Antibody Fv design against a DUF3168 domain-containing protein

This site on a DUF3168 domain-containing protein from Pseudomonadota asks an antibody to cover aromatic and aliphatic side chains while satisfying the charged groups and backbone amides among them. Each binding outcome and structure described here is computed, and none is measured.

Target sequence: MSINREAIFIALFDLLKNIDGFVTAERRLRHWNDVPGIEQPYLCLAQGQQSVAQGSPATGVKPKWTLYADIYLYARTTGEQVPSSVLNPLVDAIEAALQPEFPEIEKCQTLNSLVTHCWIDGTIETDEGTLGDQAVAVIPISILVN

Starting Fv: VH: QVQLQESGPGLVKPSETLSLTCTVSGGSILGGFTTDGWIRQPPGKGLEWIGSIFFFGIVHYNPSLKSRVTISVDTSKNQFSLKMNSMTAADTAVYYCARSESDGEEEYSPSGYLYFQYWGQGTLVTVSS VL: QSALTQPPSVSGAPGQRVAISCTGSSADIGAGRNVHWYQQLPRTAPKLLIYGNSDRPSGVPDRFSGSQSGTSASLVITGLQPEDEADYFCQSDKGHHKYAVFGTGTKVTVL

In silico complex, binder last:
């Protein structure tokens, strides 16, 4: 069975690009040196690896695909701001955008019924000091396809 | 074009800290989509990844070594460094610095495709009294 | 943590075909285009031979090929030549491409 990867990533990106608080949203990652402060807070949905758990032809169990992505977050800080205090509201906004519209009814973010579940999966990484006034977060995303 | 050169002591006493530096020429550290790291090889044995620093400043370490390893950068000298505490004879190895570059061929995934295109010549570190 | 498993050695006569297996868990292999291969000639640094399961960098002859199926990857050398006598390592990247794990290594001997 063929999956429509582009439709899935379009749907995910549409959720992310509508988040208040981001000036720029892209699907092609720019280096943080190339994103000026006037274009930040910056979000990029970068597509990652894909894995498949093969089904069983003997039992008719279909292959299950998992798609991976990372959300890159760039935000500039002033000399008095703690980098995490700038990043945390943006991370919270991304987590909120991934909630289903009606959480009492839907337990999973299905990207308008394109996937089984889309969620933050793993460790959110931040850099607070290496890049000067540039704060960065990387948010790992997993997508379990139907 | 990119060249990597390890420098540091060839002999370290047991329980002391190893400090190695890699000087990068023909490219900049953190200034492009790059991941720079350290890999070691005990004599006659296989390769072991130690850790890498990614272009956005975050460092990832081999979980088995993480408690005693620090990787850092000095962008003004275009160098990155390895410190490894509590050295033992088991840490005797050739230490390589290496660079992984993502140029966005099929897709831009700066954290994907961690494979090393550029390697230093390696430096032997012997742990002996 | 655990190294990927490779046979310790393989051998072949000039002109023959040899294959090197690389096996791991589903977290190590099968998570996309995440298996890479290196050739290490005696007393030299490793050299990237195959990346993304099957892609060859510029300058690597097409007699080297890579593939992946299930939790196993394979490097195949056809038309074996004396200069191919070296150690060969597979490597996976994992954890959203943030960690590298090397295989145990395979010595190729040309008879």
């Amino acid at each position: 069975m063929s999956i429509n990867r582009e439709a899935i990533f379009i749907a995910l990106f549409d959720l992310l690009k509508n988040i208040d608080g981001f000036v720029t949203a892209e699907r092609r990652l720019r280096h943080w040196n190339d994103v000026p402060g006037i274009e930040q807070p910056y979000l990029c949905l970068a597509q990652g690896q894909q894995s498949v758990a093969q089904g069983s032809p003997a039992t008719g169990v279909k292959p299950k695909w998992t798609l991976y992505a990372d959300i890159y977050l760039y935000a500039r800080t002033t000399g008095e701001q703690v980098p995490s205090s700038v990043l945390n509201p943006l991370v919270d906004a991304i987590e909120a955008a991934l909630q289903p519209e009606f959480p009492e009814i839907e337990k999973c973010q299905t990207l308008n019924s394109l996937v089984t579940h889309c969620w933050i999966d793993g460790t959110i990484e931040t850099d607070e000091g290496t890049l000067g006034d540039q704060a960065v977060a990387v948010i790992p995303i997993s997508i379990l396809v139907n | 074009q990119v060249q990597l050169q390890e420098s540091g002591p060839g002999l370290v006493k047991p329980s002391e800290t190893l400090s190695l530096t890699c000087t990068v020429s023909g490219g900049s550290i953190l200034g492009g989509f790059t991941t720079d790291g350290w890999i070691r090889q005990p004599p006659g044995k296989g390769l072991e990844w130690i850790g890498s620093i990614f272009f956005f400043g975050i460092v990832h370490y081999n979980p088995s070594l993480k408690s005693r390893v620090t990787i850092s950068v000095d962008t003004s000298k275009n160098q990155f460094s390895l410190k490894m505490n509590s050295m033992t004879a088991a840490d005797t190895a050739v230490y390589y610095c290496a660079r992984s570059e993502s140029d966005g061929e099929e897709e831009y995934s700066p954290s994907g495709y961690l494979y090393f295109q550029y390697w230093g010549q390696g430096t032997l570190v012997t742990v002996s009294s | 943590q655990s190294a990927l498993t490779q046979p310790p050695s393989v051998s072949g006569a000039p002109g023959q075909r040899v294959a090197i297996s690389c096996t791991g868990s589903s977290a190590d292999i099968g998570a996309g285009r995440n298996v890479h291969w290196y050739q290490q000639l005696p007393r030299t640094a490793p050299k990237l031979l195959i990346y993304g399961n099957s892609d060859r960098p510029s300058g690597v002859p097409d007699r080297f090929s890579g593939s992946q199926s299930g939790t196993s990857a394979s490097l195949v050398i056809t038309g074996l030549q004396p200069e191919d006598e070296a150690d060969y390592f597979c490597q996976s990247d994992k954890g959203h491409h943030k960690y590298a794990v090397f295989g145990t290594g395979t010595k190729v001997t040309v008879l």

Numbering is sequential along each chain. Initially, heavy-chain CDR-H1 meets the target's L29–H31 loop, CDR-H2 spans target H31, W32, Y72, V138 and E125–D127, and light-chain CDR-L3 reaches target Q49, Y68, D70 and P140. This design is the first lead.

In trial 1, heavy-chain G31→N + F56→N is predicted to diminish binding sharply. G31 only grazes target H31 and N33, whereas F56 lies against target Y72 and V138. The variant cannot be placed reliably, perhaps because a small amide poorly replaces a ring on that nonpolar surface.

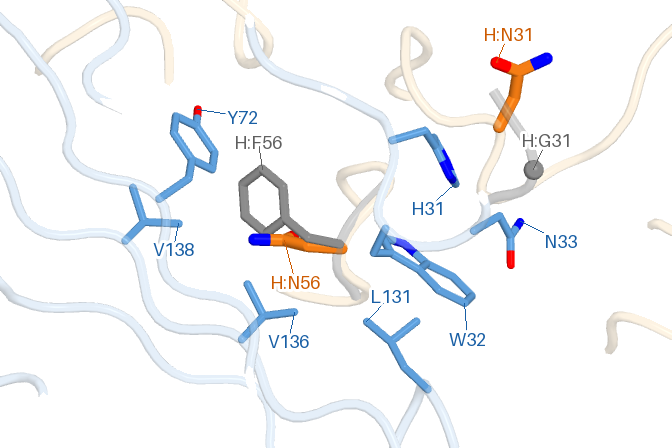
Heavy-chain G31→N + F56→N overlaid on the earlier pose near target H31, N33, Y72 and V138, with old side chains gray, new ones orange and target residues blue. Dashes in these pictures mark polar contacts in a single prediction; the description keeps to bonds found in a majority of the models.

In trial 2, heavy-chain G31→Y + F33→Y + F55→M is far inferior by the score. In the lead, F33 covers target L29, R30 and H31, and F55 rests against target H31 and W32. No dependable pose emerges. Altering both rings while adding bulk at position 31 may spoil this fit, and the starting design stays.

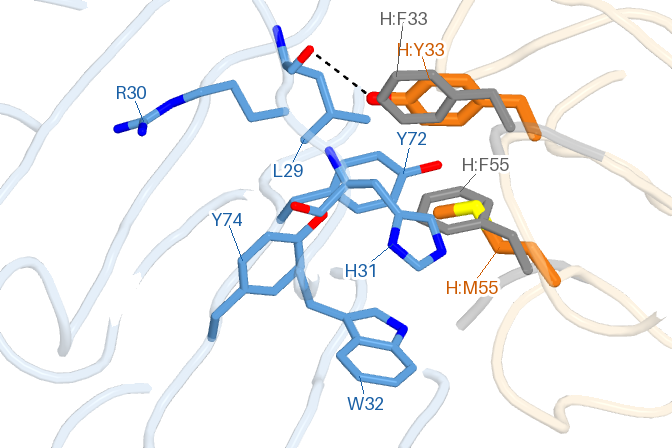
Heavy-chain F33→Y and F55→M with target L29, R30, H31 and W32.

Trial 3, heavy-chain G104→E + G112→D, is expected to give a stronger binder. Neither glycine has a steady contact. E104 just brushes target L29, but D112 settles against target G48 and Q49, hydrogen bonding to Q49 through both backbone and side chain. Heavy-chain Y108 shifts from target L29 to Q47, heavy-chain S109 bonds to target Q47 and D70, and light-chain H97 loses its packing with target Q49. Anchoring CDR-H3 along the strand plausibly outweighs placing D112 near the like charge of target D70. This becomes the current lead.

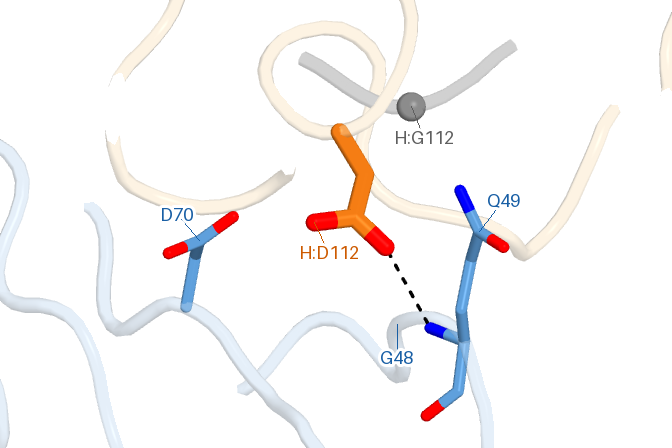
Heavy-chain G112→D with target G48, Q49 and D70.

In trial 4, heavy-chain F33→L + F56→R is expected to hurt badly. The lead's F33 contacts target L29 and H31, and its F56 now sits on target V136 and V138. The variant's placement is uncertain, possibly because valines offer nothing to offset an arginine's charge.

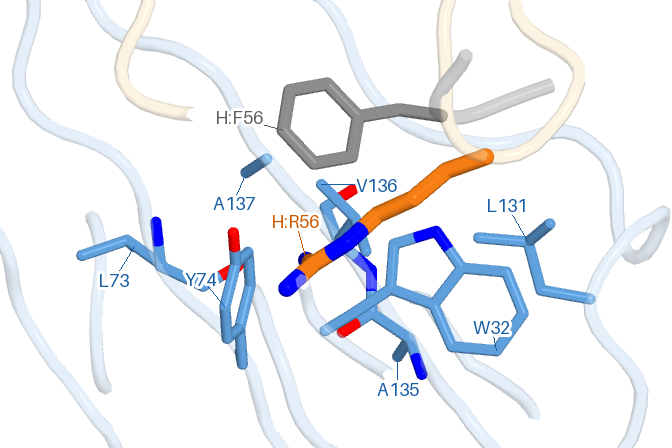
Heavy-chain F56→R overlaid on the earlier pose near target W32, Y74, L131 and V136.

Trial 5 brings heavy-chain F56→V + G57→T + S111→H and a large predicted drop in binding. V56 meets target L131 instead of V136 and V138, and T57 contacts target D127 and L131. H111 touches target V138 and bonds to target Y72 through its backbone, replacing the serine's side-chain bond. Despite new packing elsewhere, heavy-chain L30 and F55 lose their backbone bonds to target H31 and W32, suggesting a shift into a poorer fit.

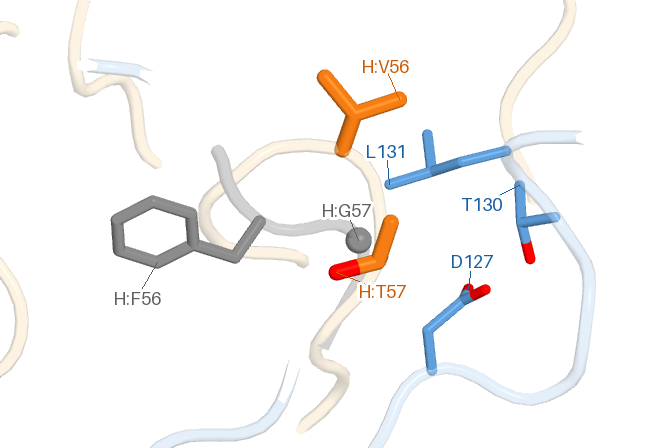
Heavy-chain F56→V + G57→T near target D127, T130 and L131, with the old binder overlaid on the new pose.

In trial 6, heavy-chain L30→T + G32→N is expected to yield a much weaker binder. L30 bonds to target H31 through its backbone, with G32 close by. The variant has no trustworthy pose. Since threonine could make the same bond, a change in loop shape is one possible cause.

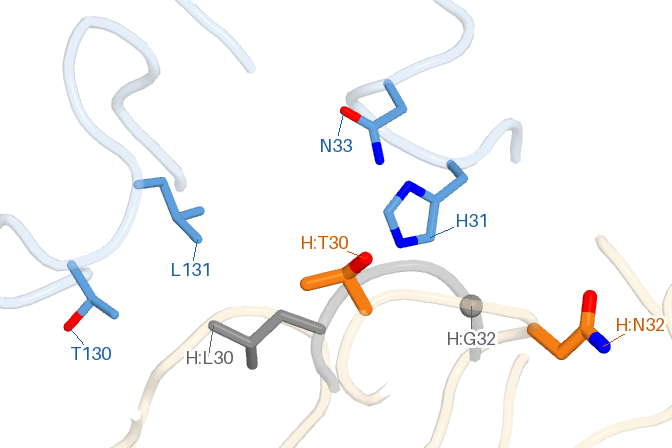
Heavy-chain L30→T + G32→N overlaid on the earlier pose near target H31, N33, T130 and L131.

Trial 7, heavy-chain L30→K + D112→G, is markedly inferior by the score and yields no reliable complex. It removes the side chain that meets target G48 and Q49 and puts a charge where the backbone binds target H31. Either could contribute, although the starting design accommodates glycine at 112.

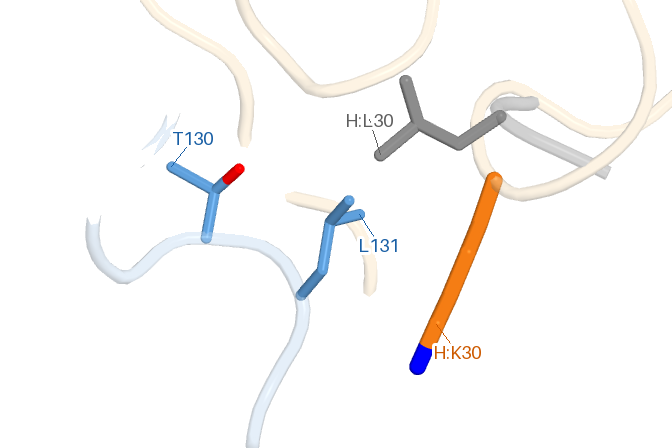
Heavy-chain L30→K with target T130 and L131.

In trial 8, heavy-chain F56→K + Y108→S + D112→F is predicted to diminish binding greatly. It replaces the rings lying on target V136, V138 and Q47, along with the side chain bonded to target Q49's backbone. With the pose unresolved, these possible losses cannot be separated.

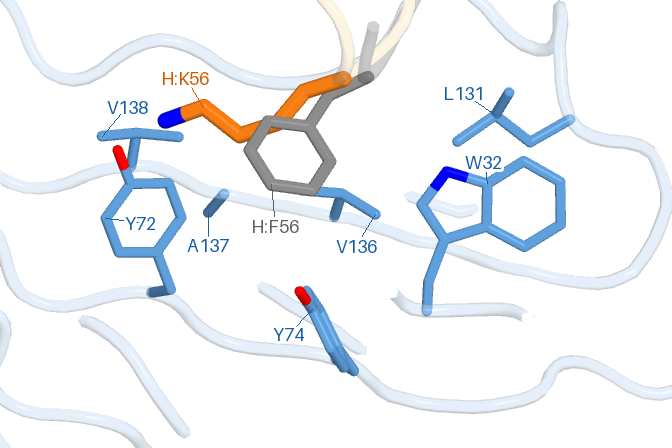
Heavy-chain F56→K overlaid on the earlier pose near target Y72, V136 and V138.

In trial 9, heavy-chain L30→I + F33→A + Y113→E is expected to hurt severely, and no clear binding mode appears. Y113 only skims target Q49, and L30 binds through its backbone. The most evident cost is that alanine is probably too small to cover target L29 and H31 as F33 does.

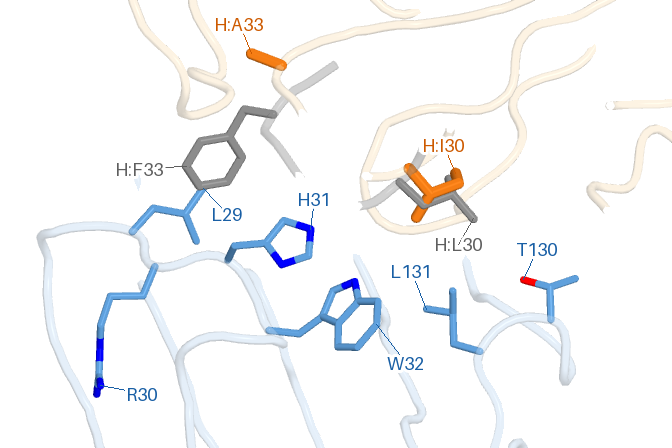
Heavy-chain L30→I + F33→A with target L29, R30, H31 and L131.

Trial 10, heavy-chain F33→I + light-chain N34→F, is expected to be a far weaker binder. Its position on the target is uncertain. Isoleucine stays nonpolar but may lack the flat face suited to target L29 and H31, while light-chain F34 adds bulk where asparagine grazes target Q49.

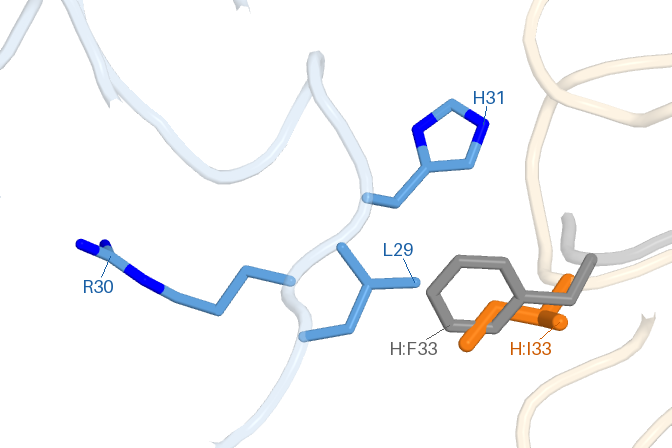
Heavy-chain F33→I with target L29, R30 and H31.

In trial 11, heavy-chain L30→A + E107→N + light-chain R33→Y is far inferior by the score, without a credible pose. In the lead, L30 and R33 use their backbones to bind target H31 and Q49, respectively, and E107 brushes target Q47. These contacts do not explain the decline. The trial 3 design remains the current lead.

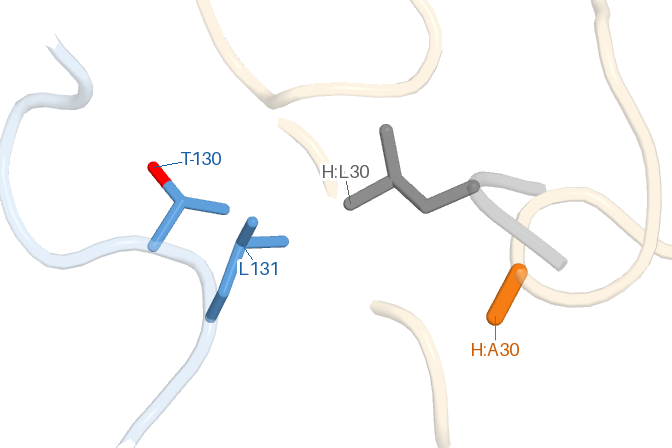
Heavy-chain L30→A overlaid on the earlier pose near target T130 and L131.

In trial 12, heavy-chain E105→D + light-chain G95→R is predicted to boost binding. Position 105 loses its backbone bond to target R28. Light-chain R95, replacing a glycine with no steady contact, lies against target Y68, bonds to the backbone of target A69 and forms a salt bridge with target D70. Heavy-chain Y108 also reaches target G48. The arginine's long, positively charged side chain suits an acid beside an aromatic ring and is the likelier contributor. Both mutations enter the current lead.

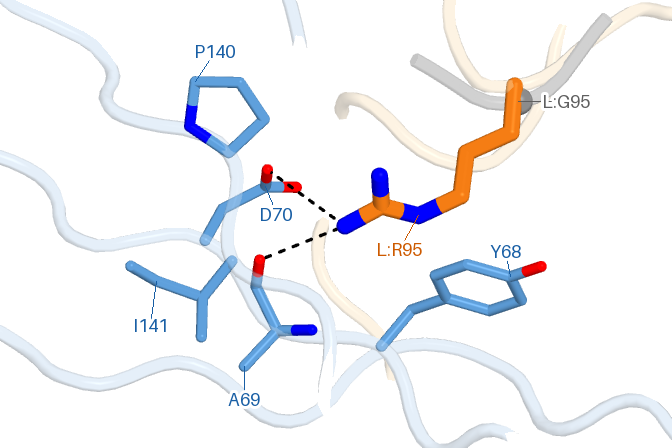
Light-chain G95→R with target Y68, A69 and D70.

Trial 13, heavy-chain E106→S + S111→L + D112→N, is expected to help. S106 forms a backbone-to-backbone bond with target L29, where glutamate has no steady contact. L111 gives up the serine's bonds to target Y72 and touches it only lightly. N112 still contacts target G48 and Q49, switches its side-chain bond to target Q47's backbone, and removes the like charge near target D70. Heavy-chain Y108 leaves target G48, but heavy-chain D105 gains backbone bonds to target R28 and L29, and heavy-chain E107 to target Q47. Less repulsion and better backbone pairing may explain the gain, and all three mutations are carried forward.

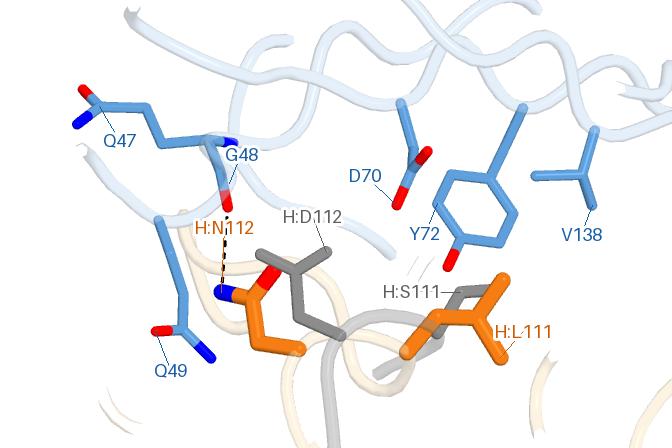
Heavy-chain S111→L and D112→N with target Q47, G48, Q49, D70 and Y72.

In trial 14, heavy-chain D105→E + S109→H is predicted to diminish binding steeply. E105 forms a salt bridge with target R28, but the backbone bonds from positions 105 and 106 to the target loop disappear. H109 keeps none of the serine's bonds to target Q47, D70 and Y72. Because earlier leads tolerate E105, the bulkier histidine is the more likely cause.

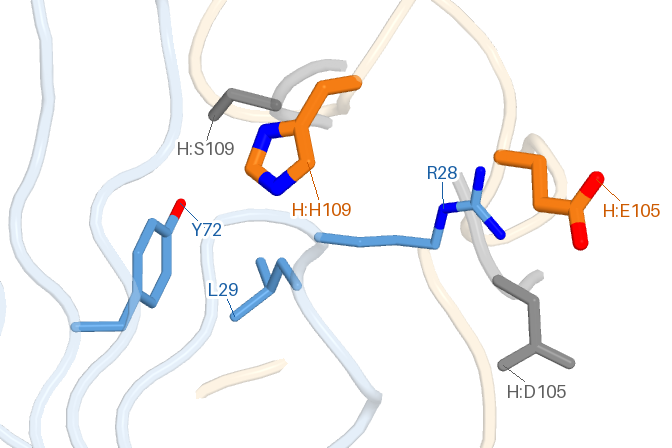
Heavy-chain D105→E + S109→H near target R28, L29 and Y72, with the old binder overlaid on the new pose.

Trial 15, heavy-chain F33→R + F55→Q, is expected to give a much weaker binder. F33 covers target L29–H31, and F55 lies against target W32 and Y72. The variant cannot be positioned with confidence. Polar replacements probably forfeit this packing, and arginine may also be repelled by target R30.

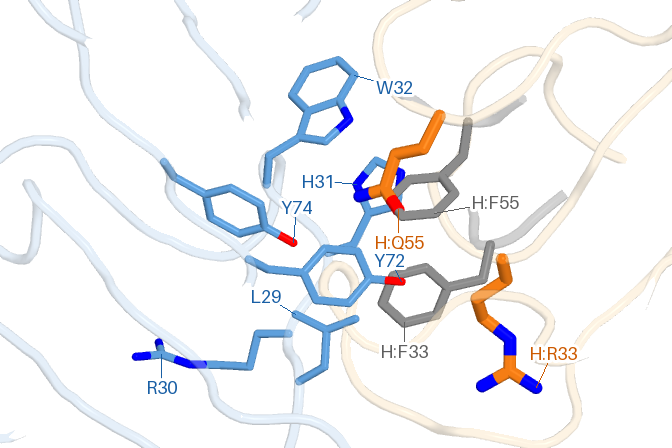
Heavy-chain F33→R + F55→Q overlaid on the earlier pose near target L29, R30, H31, W32 and Y72.

In trial 16, heavy-chain D105→Q + L111→I is greatly inferior by the score. Q105 merely grazes target R28 and L29, losing the aspartate's backbone bonds. I111 gains a backbone bond to target Y72, but heavy-chain N112 loses its hold on target Q47 and G48. Together the mutations appear to unsettle CDR-H3, so neither is kept.

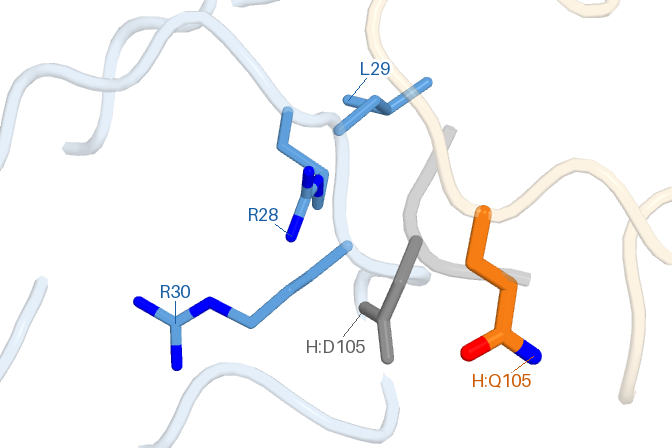
Heavy-chain D105→Q with target R28, L29 and R30.

The best design comes from trial 13 and carries heavy-chain G104→E + E105→D + E106→S + S111→L + G112→N + light-chain G95→R. It is far superior to the start by the score, and its interface is predicted with confidence.

Final Fv: VH: QVQLQESGPGLVKPSETLSLTCTVSGGSILGGFTTDGWIRQPPGKGLEWIGSIFFFGIVHYNPSLKSRVTISVDTSKNQFSLKMNSMTAADTAVYYCARSESDEDSEYSPLNYLYFQYWGQGTLVTVSS VL: QSALTQPPSVSGAPGQRVAISCTGSSADIGAGRNVHWYQQLPRTAPKLLIYGNSDRPSGVPDRFSGSQSGTSASLVITGLQPEDEADYFCQSDKRHHKYAVFGTGTKVTVL

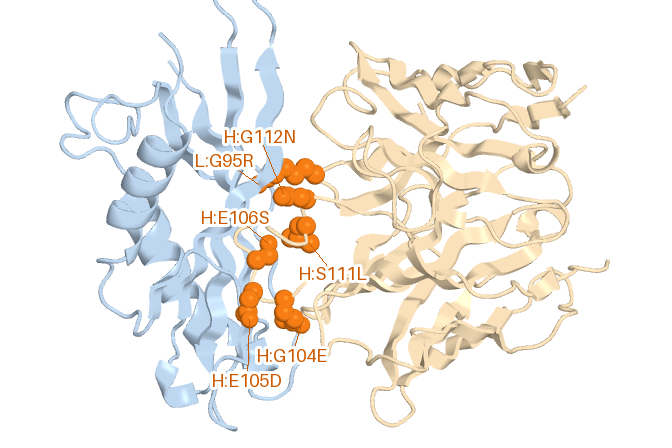
The final complex, with the target pale blue, the binder pale orange and side chains differing from the start as orange spheres.

The predictions favor phenylalanines at heavy-chain 33, 55 and 56, covering target L29–H31, W32 and Y72, and V136 and V138, respectively. They also favor keeping heavy-chain L30 and G32, whose backbones bind target H31. In heavy-chain CDR-H3, they favor short polar residues: D105 and S106 pairing with the target's R28–L29 backbone, S109 bonding to target Q47, D70 and Y72, and neutral N112 along target Q47–Q49. Target D70 appears best served by a positive partner such as light-chain R95.

The changes to avoid, by these predictions, are smaller or polar replacements for the three rings, bulk at heavy-chain 109, and new side-chain contacts gained at the cost of backbone hydrogen bonds. Every trial combines mutations, so each preference for a single position remains an inference.